A binder for this site must cover a stretch of largely nonpolar helical surface while accommodating the lysines and acidic residues around its edge. The target is a carboxymuconolactone decarboxylase-like domain-containing protein from Chloroflexota, and the binder is a 74-residue helical miniprotein. All structures and binding outcomes here are computed from predicted complexes, not measured.

Target sequence: MFISLISQIYKNTGEEKVSDFEELKKKSNEWREWYYDGAPKPPEVAKSTEEAFELINATLFGHIYQRPKLDGKIRSLCTIAALIVLDKPNQLPGHITGALNYGWSKEEIVELITQMLFYGGYPTAVNSLAAAAKTFAEYDERHNK

Starting binder sequence: GDDDSELFNELADLVQEYGNSGVDLTDPEVRAEVREAFDSVAEQFKENGNDDAEVVETIADAFLDMAEAFAALQ

The predicted pose of the binder on its target:
């Protein structure tokens, strides 16, 4: 289903060329360098798994996040809310970094975590609050604060 | 800098330790102890001249308020 949707997006260009995908990858990589304060390297995995991650990242960050009907700043907060409720602690710090880079305040991010208590429950809210504090530490260190 | 980032790491540790400890975070004595621990971190931010002391207070409020709200839902 998800791969089928991605394939359909690329078919609608009228040209299925490696150059179109390479340009989308370049756009995604440049944006992710800014968003994450340095795009994380994927772990060493099978080549087919790396290619799947490249396709997902190019589509999500090179295309979906750039669509104009919802501002990327707002999308970053929506992503954080989803990750809190789904209890995805490994992905949460990167998106908190991206929200800070979009100009969300640390206080606004903490307020979102408080709100998500009522949707994700107390253990996930505690974990998310701790992850946010740790991310603020890492962010301040990178930004010489 | 490094001092401020270490203080945020301390803050994260406090949240995890108290949040996972099983102590009754609706108990006034426990809440006072937790508040004092967070206030100590906030004071260190202020001594460093860092505006983020209010972020510490926001995190402390969120933590203690979430615990009280959760207890009320039980």
């Amino acid at each position: 289903m998800f791969i089928s949707l991605i394939s359909q997006i690329y078919k609608n260009t009228g040209e299925e060329k490696v150059s179109d995908f390479e340009e989308l990858k370049k756009k995604s990589n440049e944006w992710r360098e800014w968003y994450y304060d340095g795009a994380p390297k994927p772990p060493e995995v099978a080549k087919s798994t790396e290619e799947a991650f490249e396709l997902i990242n190019a589509t999500l960050f090179g295309h979906i996040y750039q669509r104009p009907k919802l501002d990327g700043k707002i999308r970053s907060l929506c992503t954080i809310a989803a990750l809190i409720v789904l209890d995805k602690p490994n992905q949460l710090p990167g998106h908190i970094t991206g929200a800070l880079n979009y100009g969300w305040s640390k206080e606004e991010i903490v307020e979102l975590i408080t709100q998500m208590l009522f949707y994700g429950g107390y253990p996930t809210a505690v974990n998310s609050l701790a992850a946010a504090a740790k991310t603020f530490a890492e962010y301040d260190e990178r930004h010489n604060k | 800098g490094d001092d401020d980032s270490e203080l945020f790491n301390e803050l994260a540790d406090l949240v995890q330790e108290y949040g996972n400890s099983g102590v009754d975070l609706t108990d006034p004595e426990v809440r006072a102890e937790v508040r004092e621990a967070f206030d100590s971190v906030a004071e260190q931010f202020k001594e460093n001249g860092n505006d983020d002391a209010e972020v510490v207070e926001t995190i402390a409020d969120a933590f203690l308020d979430m615990a009280e709200a959760f207890a009320a839902l039980q």

In the starting complex, binder helix 1 lies mainly along the target segment from L129 to A137, and helix 3 runs from target K106 and E107 toward F118 and Y122. All substitutions are in the binder. Each mutant is built on and compared with the baseline, meaning the best design so far.

The first mutant, L73I, alters a leucine at the end of helix 3 that rests on target F118. With L73I in place, the binder is predicted to roughly match the baseline, and L73 stays. The isoleucine makes no lasting target contact, which suggests that this terminal packing contributes little.

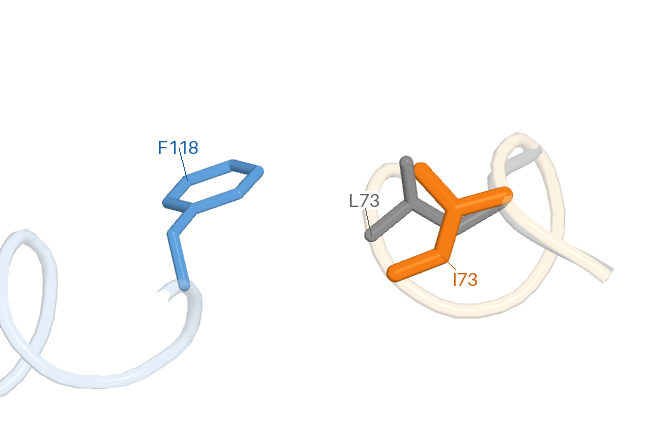
L73I is shown beside target F118, with the old side chain in gray, the new one in orange and target residues in blue. The close-ups each come from a single predicted structure, whose polar contacts are dashed; the discussion ignores those that don't recur across predictions.

D3T/E54K replaces a loop aspartate with no stable target contact and a helix 3 glutamate close to target E107. Carrying this pair, the binder is expected to bind more readily, and it becomes the baseline. T3 remains unengaged, whereas K54 lies against E107 and binder T58 gains a hydrogen bond to that glutamate. Relief of charge repulsion is the likely reason, although the substitutions are not tested separately.

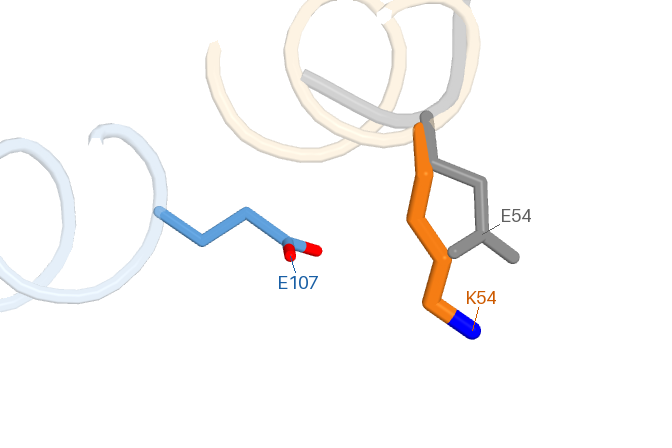
E54K is shown with target E107.

V55R/F70Y changes both ends of helix 3, where V55 sits against target K106, E107 and F136, and F70 against Y122. Predicted binding drops sharply, and the pair is discarded. The binder can no longer be placed reliably on the target. A long, charged arginine may fit poorly in the valine's space beside K106, but the added hydroxyl at position 70 could also contribute.

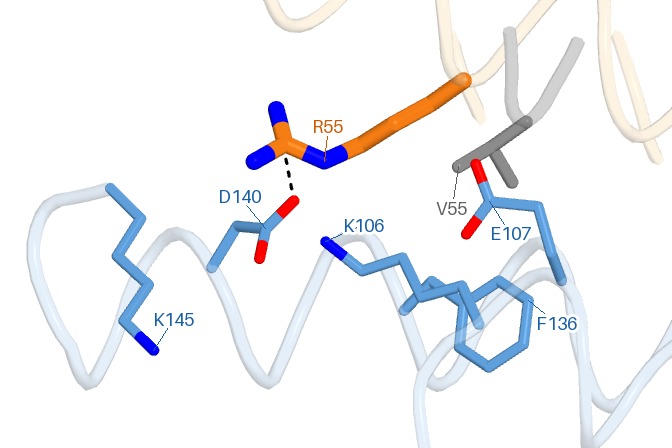
V55R is shown with target K106, E107, F136, D140 and K145.

In L11E/L25M, the original leucines only graze the target, L11 from helix 1 at A133 and L25 from a loop at Y122. Owing to these substitutions, the modelled complex weakens greatly, and neither is kept. No dependable binding geometry emerges. The cost of placing a carboxylate in nonpolar surroundings at position 11 is a plausible cause, though it cannot be separated from L25M.

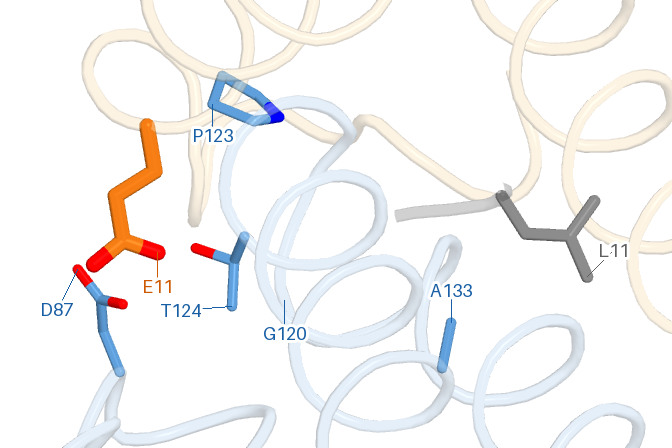
L11E, laid onto the earlier design's pose, is shown with target D87, G120, P123, T124 and A133.

A12Y enlarges a helix 1 alanine that contacts target A130 and K134. The predicted affinity trails that of the baseline, so alanine remains. Tyrosine meets the same residues, and the contacts alone do not explain the decline. Its ring may hinder the close approach of helices that a methyl group allows.

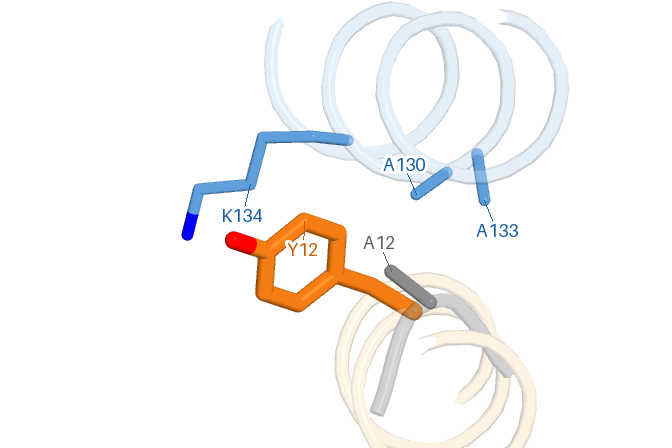
A12Y is shown with target A130, A133 and K134.

L11M/M66L changes the leucine skimming target A133 and a helix 3 methionine that spans target T114, L117, Y122 and A125. The computed effect on binding is unfavorable, and the baseline stands. M11 still only brushes A133, while L66 keeps T114 and L117 but loses Y122 and A125. Binder K54 and A69 also lose their packing. The shorter, branched leucine probably lacks methionine's reach, although L11M may share responsibility.

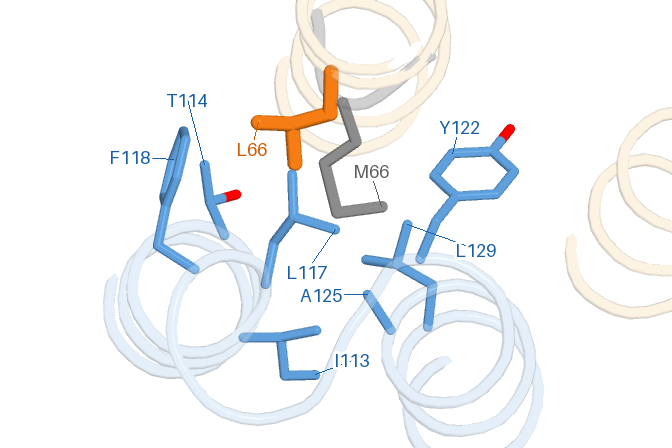
M66L is shown with target I113, T114, L117, F118, Y122, A125 and L129.

L11V shortens the same helix 1 leucine, with its marginal contact to target A133. With valine in place, the binder is predicted to outperform the baseline, and L11V is carried forward. V11 now packs against A133, although binder D4 and K54 lose packing with target K145 and E107. Closer contact from a smaller residue suggests that helix 1 seats more easily with less bulk here.

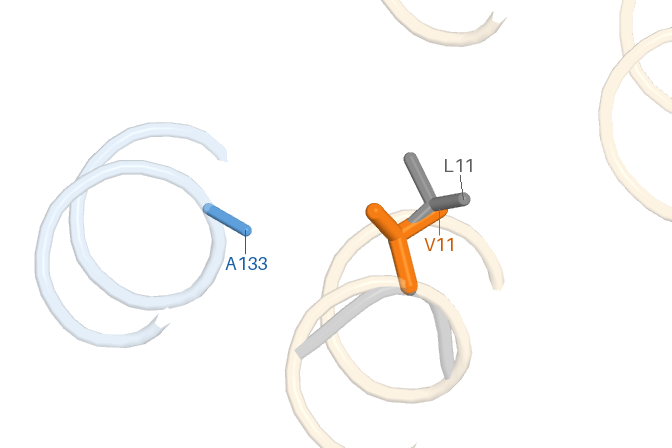
L11V is shown with target A133.

F63Y adds a hydroxyl to a helix 3 ring that lies on target L129. This mutant is expected to bind less readily and is set aside. Y63 keeps L129 and reaches target V126, but binder A12 and V15 lose contact with A130 and V126, respectively. The larger, more polar side chain may gain its contact at the expense of helix 1 packing.

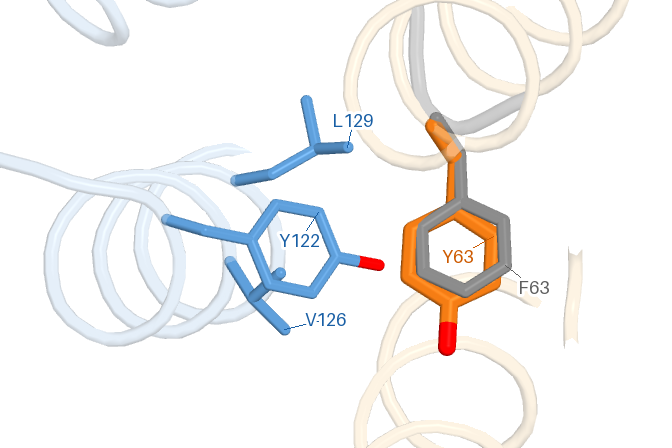
F63Y is shown with target Y122, V126 and L129.

F8E/K54N replaces a helix 1 phenylalanine nestled among target K106, F136 and A137, along with the lysine that now only skims E107. Predicted binding falls steeply, and both substitutions are dropped. E8 retains F136 and A137, forms a salt bridge with K106 and hydrogen-bonds to the A137 backbone, but it also approaches the negatively charged target D140. N54 remains marginal, while binder V11, A12 and V15 each lose packing. The new polar interactions probably cannot make up for the missing ring, though K54N is not excluded as a cause.

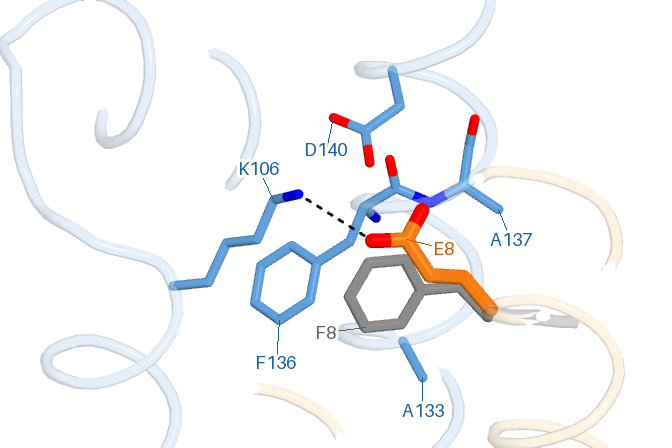
F8E is shown with target K106, A133, F136, A137 and D140.

F70N exchanges the ring resting on target Y122 for a small amide. As a result, the modelled complex strengthens, and this mutant becomes the baseline. N70 still contacts Y122, and no change elsewhere accounts for the gain. A large aromatic group may simply be unnecessary at this end of the interface.

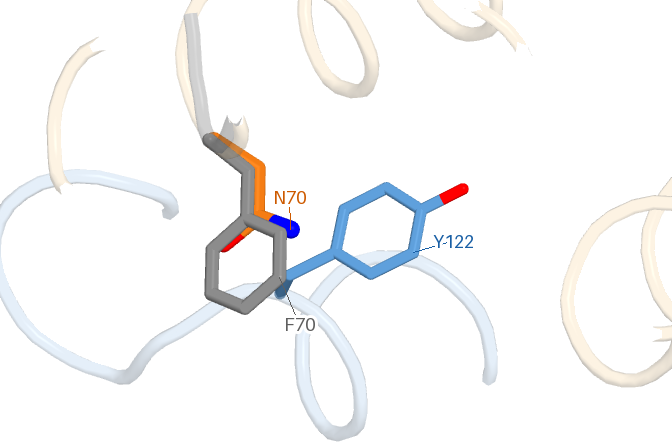
F70N is shown with target Y122.

G19H/N70M alters a helix 1 glycine at the fringe of target Y122 and V126, together with the asparagine against Y122. The predicted affinity about equals that of the baseline, which is retained. H19 packs against Y122 and V126, and M70 extends to target L117. Binder A62 and M66 also gain contacts, while Q16 loses target A130. Either the added packing brings little or the substitutions offset one another.

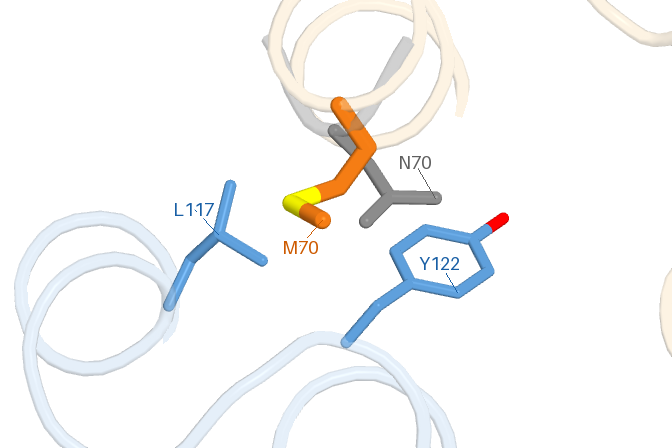
N70M is shown with target L117 and Y122.

Q16I/M66N replaces a helix 1 glutamine that hydrogen-bonds to target N127 and touches A130, plus the methionine now contacting target I113, T114, L117, Y122 and A125. The computed effect on binding is strongly unfavorable, and the pair is rejected. I16 keeps A130 without the hydrogen bond, and N66 retains only L117 and Y122. A short amide seems ill suited to this broad, mostly nonpolar patch, but the lost hydrogen bond may matter too.

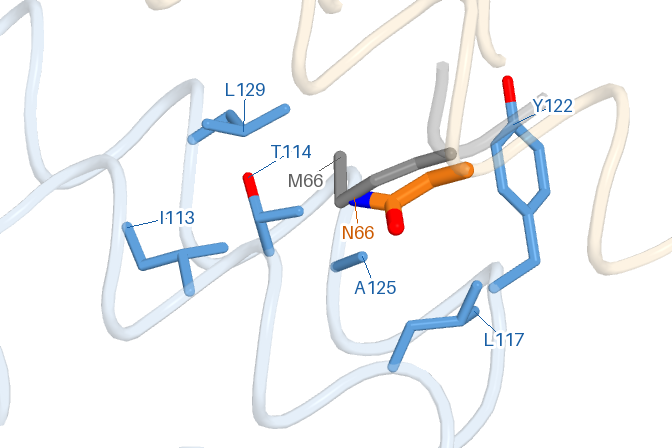
M66N is shown with target I113, T114, L117, Y122, A125 and L129.

V11W puts tryptophan where valine meets target A133. With V11W in place, the binder is predicted to underperform the baseline by a wide margin, so valine stays. The mutant has no trustworthy bound arrangement from which to read contacts. Crowding by the indole is a reasonable inference, consistent with the advantage of valine over leucine.

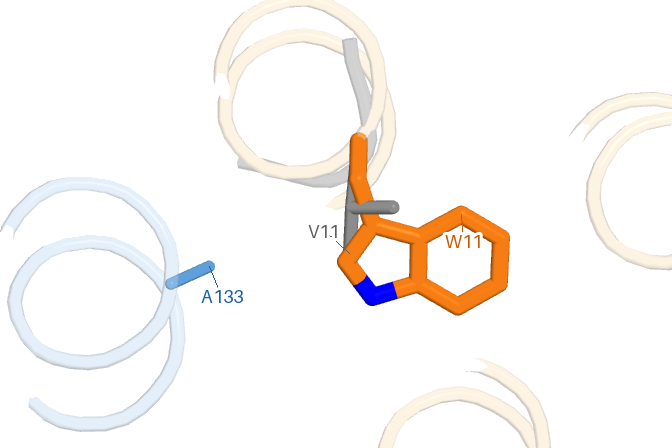
V11W is shown with target A133.

F8D removes the ring that contacts target K106, F136 and A137, with no accompanying substitution. The binder is now expected to bind far less readily, and F8 is retained. D8 packs only against A137 and lies near target D140, while binder S5, T58 and I59 also lose interactions. Lost nonpolar packing and charge repulsion likely combine, an explanation that also fits the mutant containing F8E.

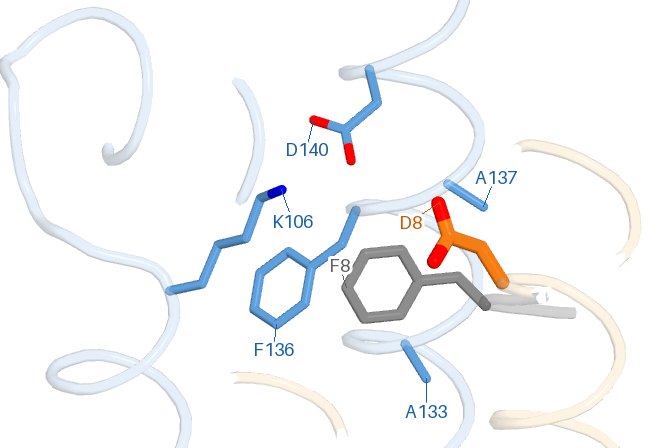
F8D is shown with target K106, A133, F136, A137 and D140.

F63L substitutes leucine for the phenylalanine on target L129. Predicted binding goes up, and the substitution joins the baseline. L63 makes only glancing contact with target Y122, V126 and L129, but binder A62 now reaches L129 and S5 reaches target E141. Taken with F63Y, this suggests that less bulk at position 63 lets the surrounding surfaces fit together better.

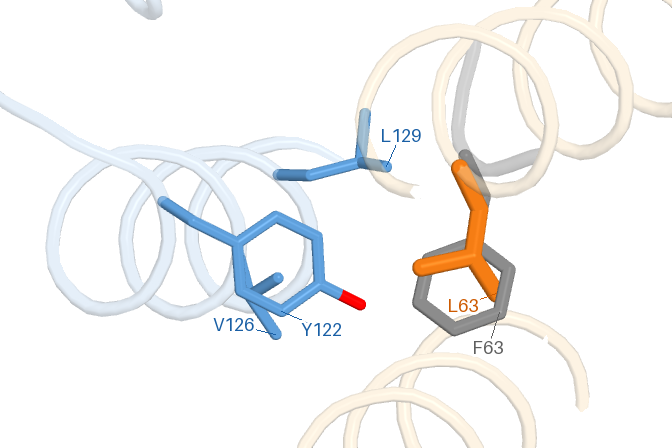
F63L is shown with target Y122, V126 and L129.

D2P changes an aspartate in the N-terminal loop that has no persistent target contact. The modelled complex holds about as well as before, and the substitution is not adopted. Proline is equally unengaged, so charge and flexibility here appear to matter little.

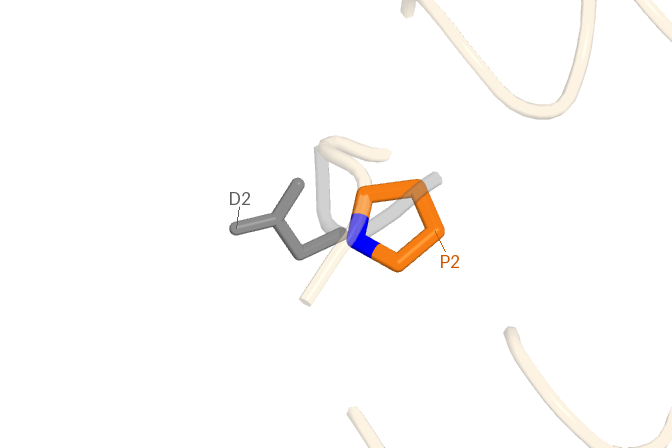
D2P is shown with no target residue close enough to be drawn.

The best design overall is D3T/L11V/E54K/F63L/F70N. It has a confidently modelled interface and is predicted to bind far better than the starting design.

Final binder sequence: GDTDSELFNEVADLVQEYGNSGVDLTDPEVRAEVREAFDSVAEQFKENGNDDAKVVETIADALLDMAEANAALQ

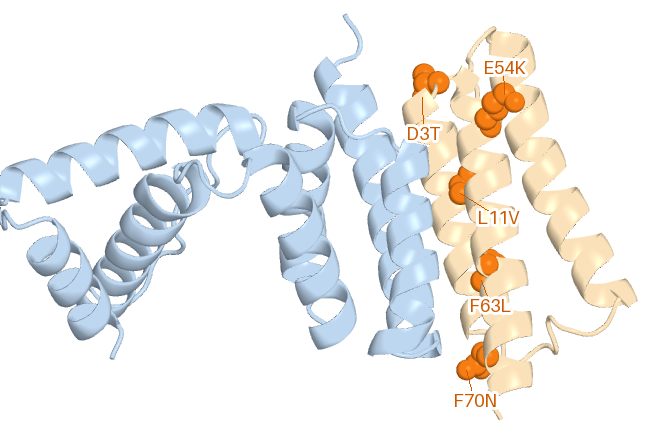
The final complex is shown with the target in pale blue, the binder in pale orange and side chains that differ from the start as orange spheres.

For this target, the predictions favor a binder with nonpolar anchors toward both ends of the site. The clearest is the aromatic F8 against target K106, F136 and A137. A long, flexible M66 appears to suit the patch from target I113 to A125, and a compact V55 the space beside K106 and F136, although the evidence for both comes from paired substitutions. Between the anchors, binder V15, I59 and A62 cover target L129, and modest side chains are preferred nearby: valine at 11, alanine at 12 and leucine at 63. At position 70, asparagine serves better than phenylalanine.

Along the charged edge, the favored design keeps a salt bridge from binder D52 to target K106 and a hydrogen bond from T58 to target E107, with lysine replacing the nearby glutamate at 54. The predictions argue against acidic residues at binder position 8, aromatic bulk at 11, 12 or 63 and, more tentatively, charge at 11 or 55 and shorter side chains at 66. Overall, they favor a close fit of both helices over extra contacts made by any single side chain.